User: The target is an Hpt domain-containing protein from unclassified Flavobacteriaceae, possibly just one domain of it, and the binder is a nanobody.

Target: MDTPNLNYIKELSDGDKKFEEKLLSVLKKEFPLELNSFLNNYQKKDYKKSAEDVHKLKHKISILGLVNGYRVATDFENELKLESDSLYESFMQIINQIKLFLKINPL

Starting design: EVQLVESGGGLVQPGGSLRLSCVGSGRFFRGTDPGWYRQAPGQEPEFLARIYTDGSTDYADSVKGRFTISRDLAKSTVYLQMDYLKPEDTAVYYCNAQLGGLTIDAWGQGTQVTVSS

Folding the sequences together gives this model.
Amino acid sequence: MDTPNLNYIKELSDGDKKFEEKLLSVLKKEFPLELNSFLNNYQKKDYKKSAEDVHKLKHKISILGLVNGYRVATDFENELKLESDSLYESFMQIINQIKLFLKINPL
Amino acid sequence: EVQLVESGGGLVQPGGSLRLSCVGSGRFFRGTDPGWYRQAPGQEPEFLARIYTDGSTDYADSVKGRFTISRDLAKSTVYLQMDYLKPEDTAVYYCNAQLGGLTIDAWGQGTQVTVSS
Repeated sequence: MDTPNLNYIKELSDGDKKFEEKLLSVLKKEFPLELNSFLNNYQKKDYKKSAEDVHKLKHKISILGLVNGYRVATDFENELKLESDSLYESFMQIINQIKLFLKINPL
Repeated sequence: EVQLVESGGGLVQPGGSLRLSCVGSGRFFRGTDPGWYRQAPGQEPEFLARIYTDGSTDYADSVKGRFTISRDLAKSTVYLQMDYLKPEDTAVYYCNAQLGGLTIDAWGQGTQVTVSS
């Protein structure tokens, strides 16, 4: 499970395409807001607030089927609570995969 | 859609216990992360607890050690066991559901809990 996909969202929607579109719409709305909050807090070196942002983002990572990405995000969240950030680049690689995926999937 | 109905509220003496139930309907309920909030008159809603699909839980600091969230998937029901109740716990208690971390605004109607001698 190394690439973003809609398999879990489709499973949650159980064949209801209107509900699937609603879930994807909510994801496309919330993800950029949460990402922007993370980037602002991280730039300010507010690691506590950054960890709160990562906590929200990791659930978006999970719903897009990124099992390994969720593990990385969870470890990064825990690092930030301890004032460490060694996983930042690994986390941002996952984020960039999602940004590209959401750009090319209009639904 | 997801619909939620709370029950189990009532009047209880300080130090007492109460168990709230939230019955979910709709086949999507199994995939949700249900949680509990409470709201006293004139106050903002307060997060209390959430249970995730992997069985993990989150609790607000104000209720840790006193409240326990649990889930019975076969009955489509989420419970909030509340022990050592204080007058400060008096509020309307609401069940809520998130779906895969996404805000879908699924809320119950609320159940009143009153802690008084």

How does the nanobody sit?

Model: It rests on a mostly helical surface. Numbering runs sequentially along each chain, not by an antibody scheme. In CDR1, Arg27 forms a salt bridge with the target's Asp14, and Phe28 lies against the target's Leu12, Ser13 and Phe19. CDR2's Tyr52 meets the target's His59. In CDR3, Leu99 and Leu102 cover hydrophobic patches, while Gly101 and Thr103 hydrogen-bond to the target's Lys60 and Glu30, respectively. All structures and effects on binding here are computed, reflecting a model's judgment of the interface rather than a measurement.

User: The first step makes the binder replacements F29L, D58N and G101S. What happens?

Model: Phe29 has no steady contact, Asp58 grazes the target's His55, and Gly101 bonds to Lys60 through its backbone. Predicted binding is essentially unchanged, so the start remains the running best. Ser101 keeps that bond and reaches the target's His59, while Arg27 trades the target's Asp14 for Glu11. Gains and losses may cancel.

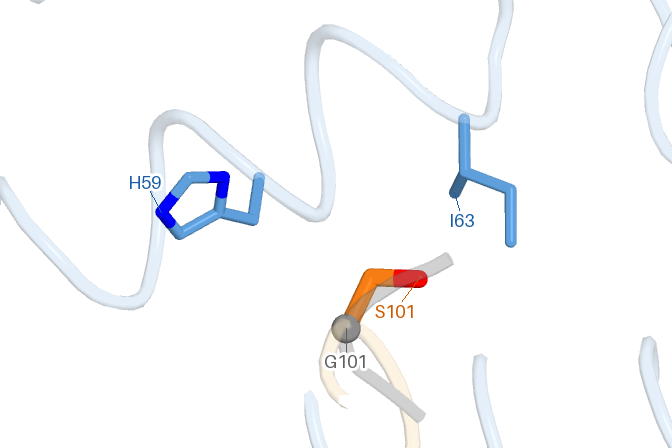
G101S near the target's His59 and Ile63, with the old side chain gray, the new one orange and target residues blue. Each close-up shows one of several predicted models, with close polar atoms joined by dashes; only those that persist from model to model count as bonds in the text.

User: What about F28I, L99D and G100A?

Model: Phe28 and Leu99 share the target's Leu12 and Phe19, and Gly100 brushes its His59 and Ile63. The variant ranks lower and is dropped. The model cannot place it reliably; putting a charged aspartate against hydrophobic side chains is one plausible cause.

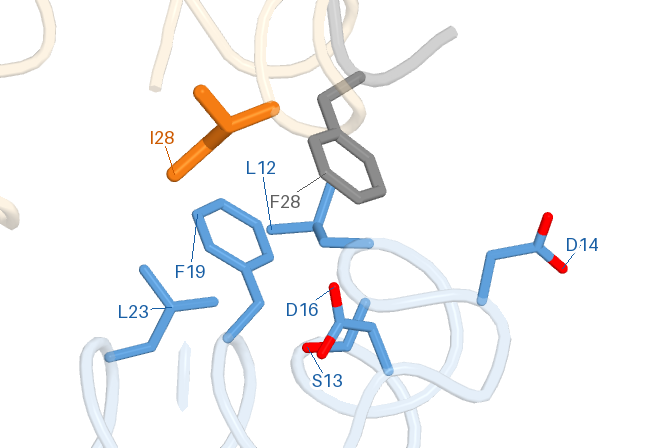
F28I with the target's Leu12, Ser13, Phe19 and Leu23.

User: And G31A, Y52T and D54S?

Model: Gly31 skims the target's Leu12, Tyr52 leans on its His59, and Asp54 makes no lasting contact. Predicted binding is stronger, making this the running best. Ala31 lightly touches the target's Tyr8 and Leu12, while Thr52 and Ser54 hold nothing steadily. The binder's Glu1, Val2 and Ile104 gain contacts with the target's Asp16, Phe19 and Leu23, respectively, though Phe28 and Leu99 lose some. A small resettling may explain the gain, but no single replacement can be credited.

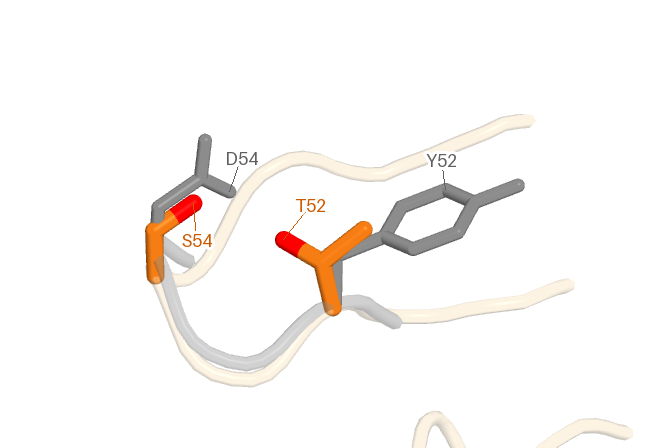
Y52T and D54S, with the old binder laid onto the new pose and no target residue close enough to draw.

User: From there, how do R27H, F28V and I104V fare?

Model: Arg27 now pairs with the target's Glu11, Phe28 rests on its Phe19, and Ile104 covers its Lys22, Leu23 and Val26. The calculation disfavors the set, and it is not kept. The pose shifts: His27 touches Glu11 without a salt bridge, Val28 meets the target's Leu12 instead, and Val104 adds Phe19. Losing the charge pair and the aromatic contact may outweigh the additions.

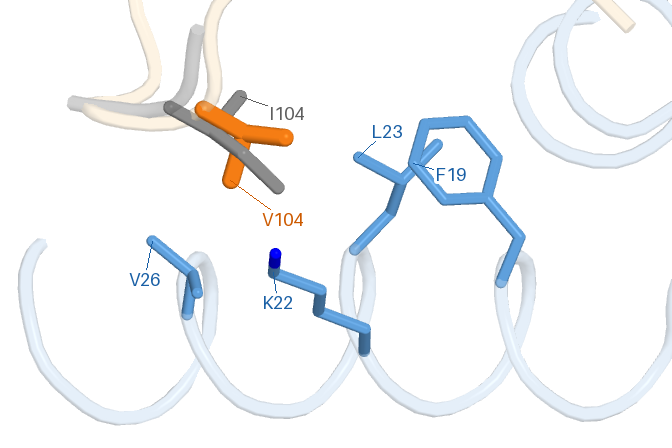
I104V beside the target's Phe19, Lys22, Leu23 and Val26.

User: What do F28L, L99F and T103L do?

Model: Phe28 contacts the target's Phe19, Leu99 its Leu12, and Thr103 hydrogen-bonds to its Glu30. This design ranks far worse, with no dependable pose. Leucine lacks a hydroxyl to offer Glu30, and a ring at 99 may crowd the site.

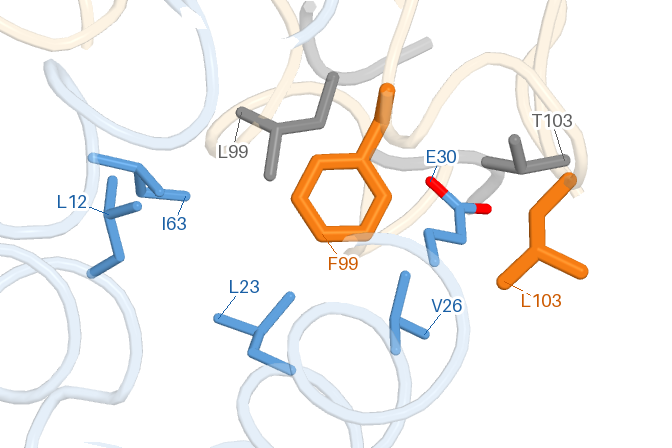
T103L and L99F with the target's Leu12, Leu23, Val26, Glu30 and Ile63.

User: Suppose the replacements are R27I, F28Y and G101Y.

Model: Arg27, Phe28 and Gly101 engage the target's Glu11, Phe19 and Lys60, respectively. Predicted binding is much weaker, and the placement is uncertain. Isoleucine cannot form the salt bridge, and tyrosine may be too bulky where the CDR3 backbone approaches the target.

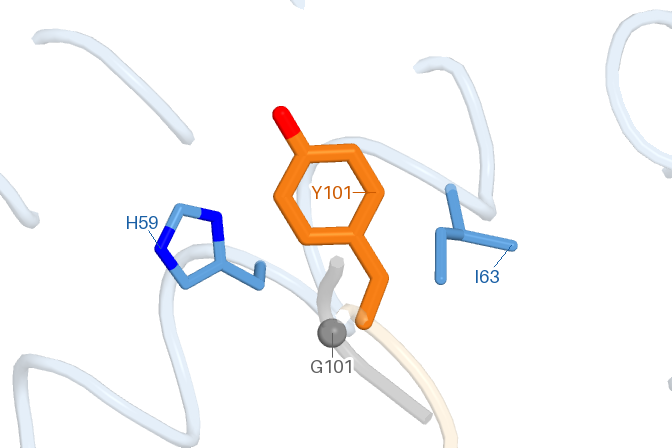
G101Y near the target's His59 and Ile63.

User: How about L99E, L102I and T103I?

Model: Leu99 touches the target's Leu12, Leu102 sits against its Val26, Leu27 and Ile63, and Thr103 holds its Glu30. The calculation strongly disfavors this combination and settles on no clear pose. The pattern looks mismatched, with a charge facing a hydrophobic residue and a hydrocarbon facing an acid.

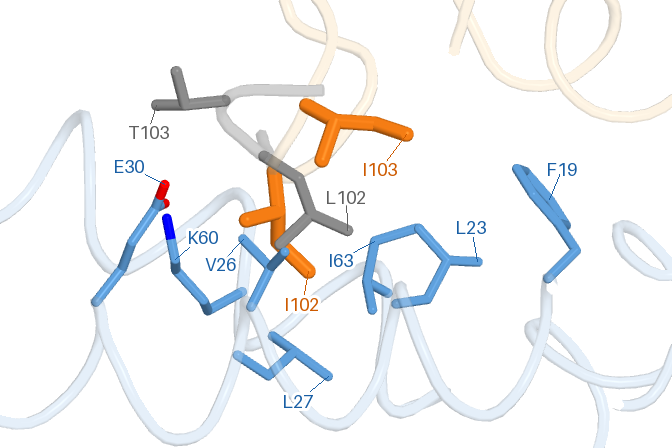
L102I and T103I among the target's Leu23, Val26, Leu27, Glu30 and Ile63.

User: What comes of F28Y, L99S and G100T?

Model: Phe28 and Leu99 cover the target's Phe19 and Leu12, while Gly100 just reaches its Ile63. The variant ranks far lower, and its docking is unresolved. Serine gives up most of leucine's nonpolar surface, and tyrosine adds a hydroxyl that may be costly to bury.

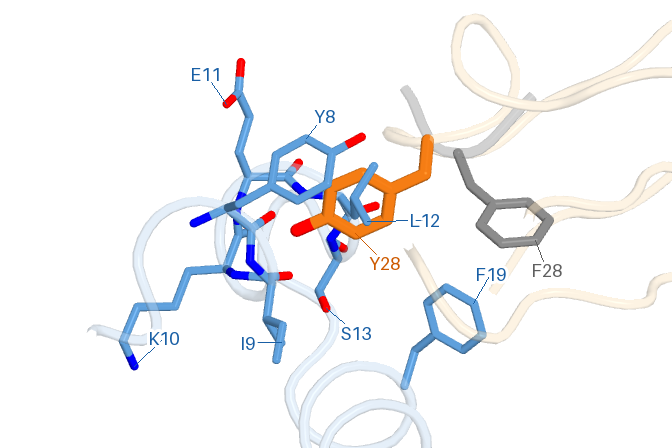
F28Y near the target's Leu12, Ser13 and Phe19, with the variant laid onto the earlier design's pose.

User: And if the step is F28L, T103A and I104Y?

Model: Phe28 meets the target's Phe19, Thr103 its Glu30, and Ile104 the helix bearing its Leu23 and Val26. Predicted binding is sharply reduced, with no trustworthy arrangement to inspect. Alanine removes a hydrogen-bonding group, and tyrosine may not fit against that helix.

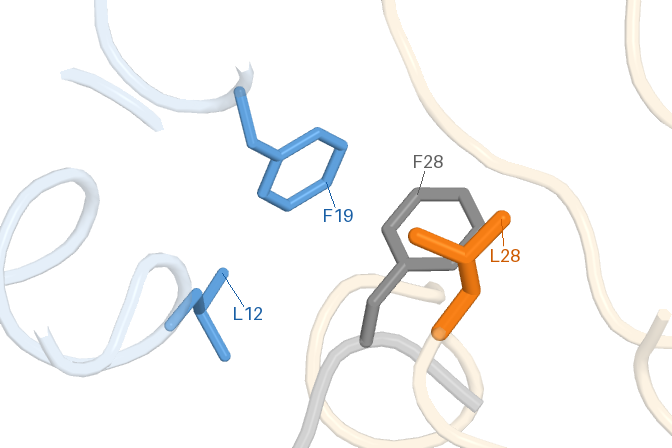
F28L beside the target's Leu12 and Phe19.

User: Where do F28Y, G100S and T103K land?

Model: Phe28 lies on the target's Phe19, Gly100 grazes its Ile63, and Thr103 bonds to its Glu30. The design ranks far below the running best and cannot be positioned with confidence. Lysine might seem a natural partner for glutamate, but it may be too long to reproduce threonine's close bond. The other replacements could equally be responsible.

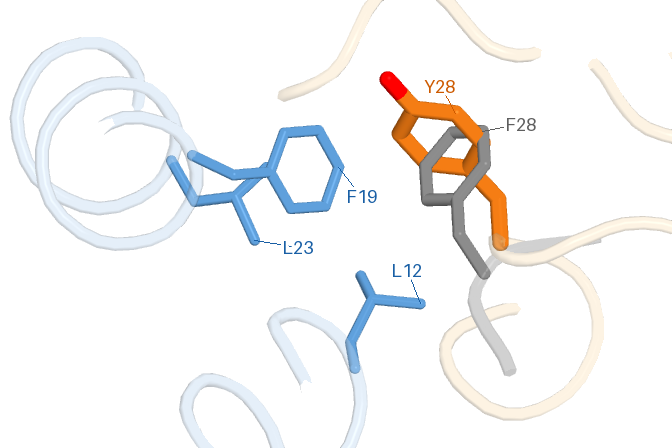
F28Y with the target's Leu12, Phe19 and Leu23.

User: What is the effect of R27N, F28R and G101K?

Model: The old residues supply the salt bridge to the target's Glu11, the ring on its Phe19 and the backbone bond to its Lys60. Predicted binding is far weaker, and no reliable pose emerges. Positive charge leaves an acidic partner and appears beside a hydrophobic patch and a lysine, probably poor surroundings for it.

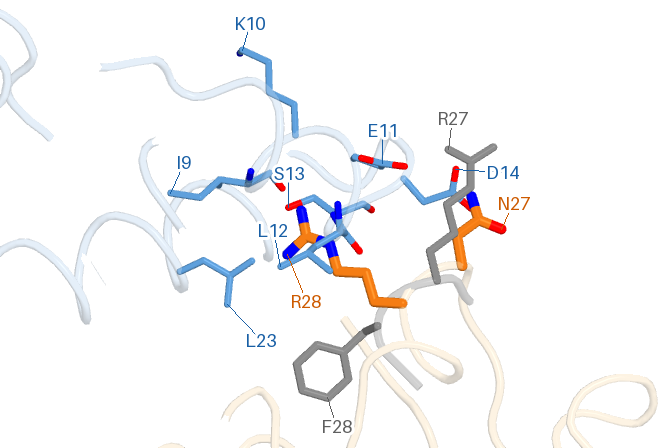
F28R and R27N near the target's Glu11, Leu12 and Asp14, with the variant laid onto the earlier design's pose.

User: Consider R27F, F28I and G100S.

Model: Arg27 contacts the target's Glu11 and Asp14, Phe28 its Phe19, and Gly100 faintly its Ile63. These are heavily disfavored by the calculation, leaving the pose in doubt. A ring at 27 would face acidic residues, so it is unlikely to make up for the ring lost at 28.

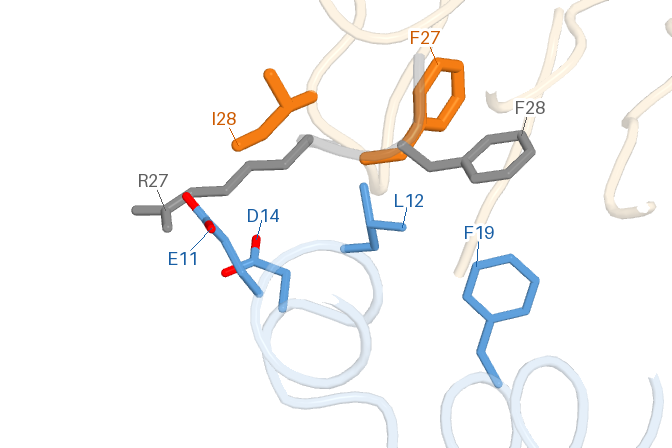
R27F and F28I near the target's Glu11, Asp14 and Phe19, with the variant laid onto the earlier design's pose.

User: What about L99K, G101Y and I104T?

Model: Leu99 and Ile104 give hydrophobic cover to the target's Leu12, Leu23 and Val26, and Gly101 bonds to its Lys60. The result ranks much worse, without a credible placement. CDR1 is unedited, so CDR3 changes suffice to undo the prediction, perhaps by making its nonpolar face polar.

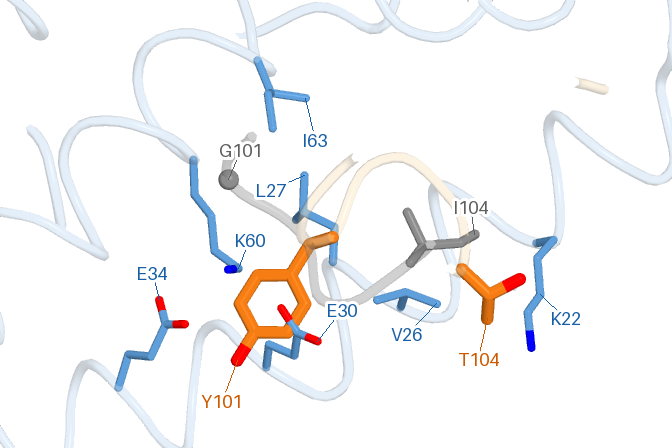
G101Y and I104T near the target's Lys22, Val26, Lys60 and Ile63, with the variant laid onto the earlier design's pose.

User: How do F28L, L102V and T103S compare?

Model: Phe28 touches the target's Phe19, Leu102 its Val26, Leu27 and Ile63, and Thr103 its Glu30. Predicted binding is greatly reduced, and the model finds no firm pose. Serine retains a hydroxyl, so the smaller hydrophobic side chains at 28 and 102 are likelier causes.

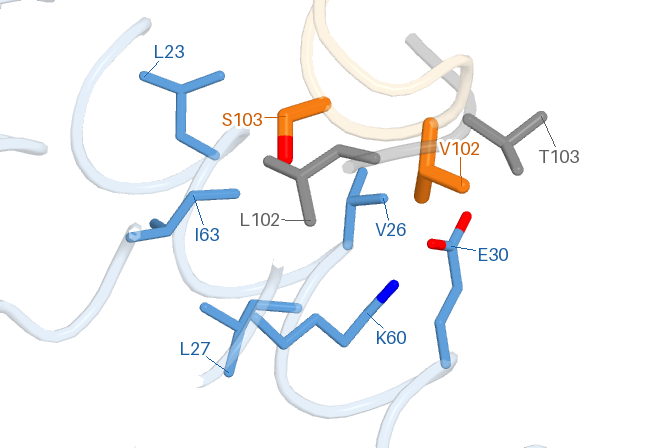
L102V and T103S near the target's Val26, Leu27, Glu30 and Ile63, with the variant laid onto the earlier design's pose.

User: And T32S, T103S and I104V?

Model: Thr32 has no stable partner, Thr103 bonds to the target's Glu30, and Ile104 lies along its Lys22, Leu23 and Val26. Predicted binding is improved, and this becomes the running best. Ser32 stays free, Ser103 preserves the Glu30 bonds, Val104 exchanges Lys22 for the target's Phe19, and Leu102 gains Leu23. Smaller side chains may let CDR3 settle more snugly. T103S and I104V both appeared in lower-ranked variants, which suggests their companions caused those losses.

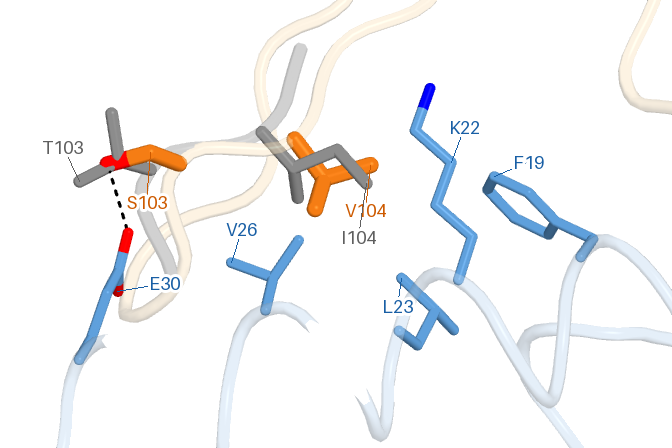
I104V and T103S with the target's Phe19, Lys22, Leu23, Val26 and Glu30.

User: On that design, what do P34L, D58N and G100P do?

Model: Pro34 and Asp58 have no steady target contact, and Gly100 brushes the target's Ile63. The calculation favors the set, so it carries forward as the running best. Leu34 and Asn58 remain uninvolved, and Pro100 touches Ile63 just as lightly, so contacts do not explain the gain. Proline may stiffen CDR3 in a useful shape, but its effect is not isolated.

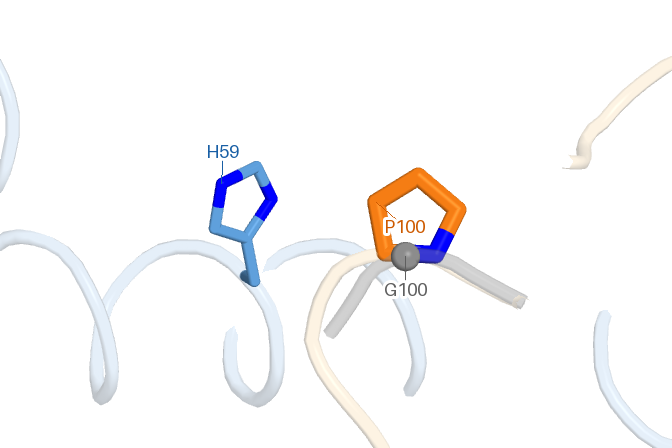
G100P near the target's His59.

User: What happens with R27E, F28S and L102R?

Model: Arg27 pairs with the target's Glu11, Phe28 meets its Phe19, and Leu102 nestles against its Leu23, Val26 and Leu27. The variant ranks far lower, with no convincing pose. Glutamate would probably repel Glu11, while serine and arginine suit the hydrophobic surfaces poorly.

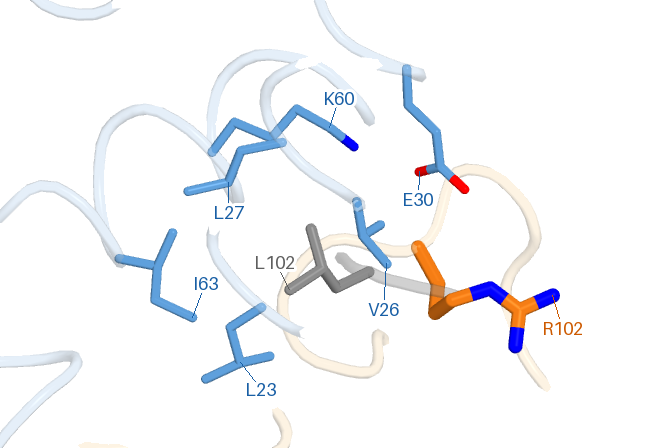
L102R among the target's Leu23, Val26, Leu27 and Ile63.

User: How about A31H, G101S and S103T?

Model: Ala31 skims the target's Tyr8 and Leu12, Gly101 bonds to its Lys60, and Ser103 to its Glu30. Predicted binding is weaker, so the running best stands. Yet His31 hydrogen-bonds to Tyr8, Ser101 adds the target's His59, and Thr103 keeps the Glu30 bonds. Arg27 loses Leu12 but gains a salt bridge to the target's Asp14. The contacts give no clear reason for the drop, and added contacts need not raise the ranking.

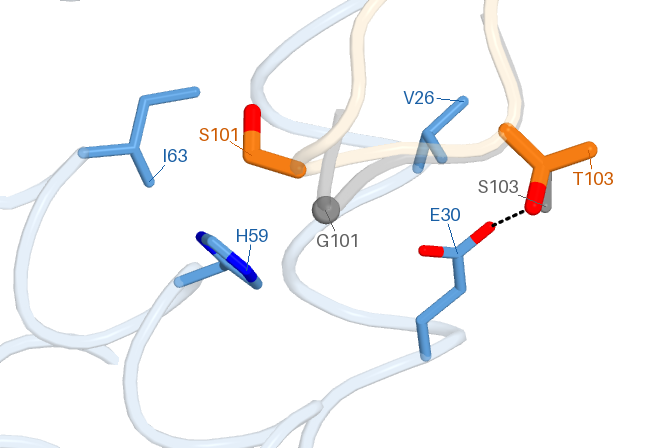
G101S and S103T with the target's Val26, Glu30, His59 and Ile63.

User: And R27E, G101L and L102V?

Model: Arg27 holds the target's Glu11, Gly101 its Lys60, and Leu102 its Leu23, Val26 and Leu27. The calculation disfavors this by a wide margin and cannot fix the binder's position. Charge reversal, crowding at 101 and a shorter reach at 102 could each contribute.

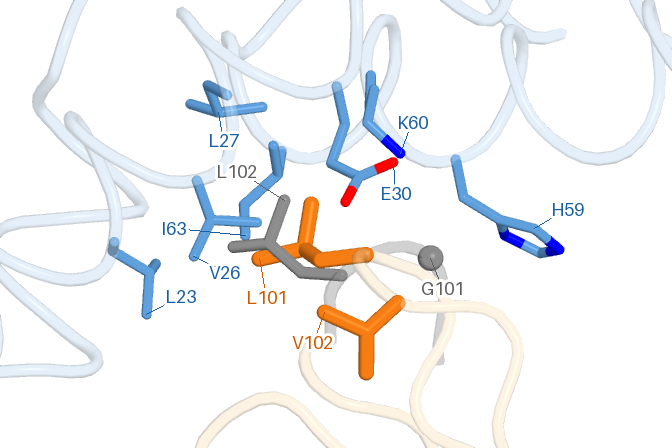
G101L and L102V near the target's Leu23, Val26, Leu27, His59 and Lys60.

User: Which design comes out best, and what does this target want?

Model: The best carries G31A, T32S, P34L, Y52T, D54S, D58N, G100P, T103S and I104V. It ranks far better than the start, although its predicted interface is only moderately confident.

Final design: EVQLVESGGGLVQPGGSLRLSCVGSGRFFRASDLGWYRQAPGQEPEFLARITTSGSTNYADSVKGRFTISRDLAKSTVYLQMDYLKPEDTAVYYCNAQLPGLSVDAWGQGTQVTVSS

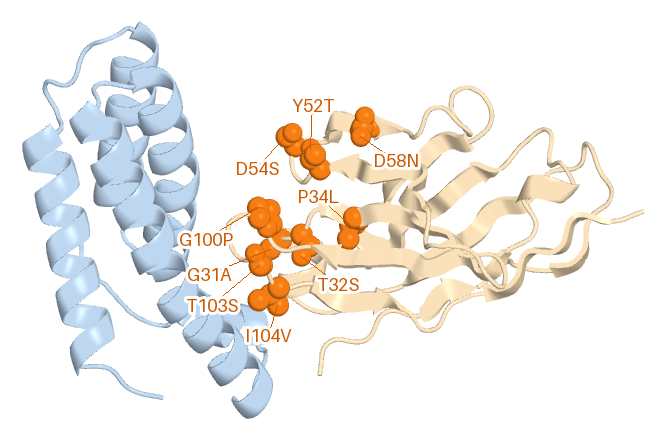
The whole final complex, with the target pale blue, the binder pale orange and side chains that differ from the start as orange spheres.

The predictions favor hydrophobic cover for the target's Leu12, Phe19, Leu23, Val26 and Leu27, supplied by the binder's Phe28, Leu99, Leu102 and Val104, with help from framework Val2. Around that core, they favor positive Arg27 opposite the target's Glu11, a small hydroxyl side chain at 103 for its Glu30, and Gly101 with its backbone bonded to the target's Lys60.

The gains come from subtle changes in CDR3 and from positions with little direct contact. Every variant replacing Arg27, Phe28, Leu99 or Leu102 ranks lower, though always with other replacements alongside. The predictions therefore favor keeping those residues and avoiding charged or polar side chains in the hydrophobic core, bulk at 101 and loss of the hydroxyl at 103.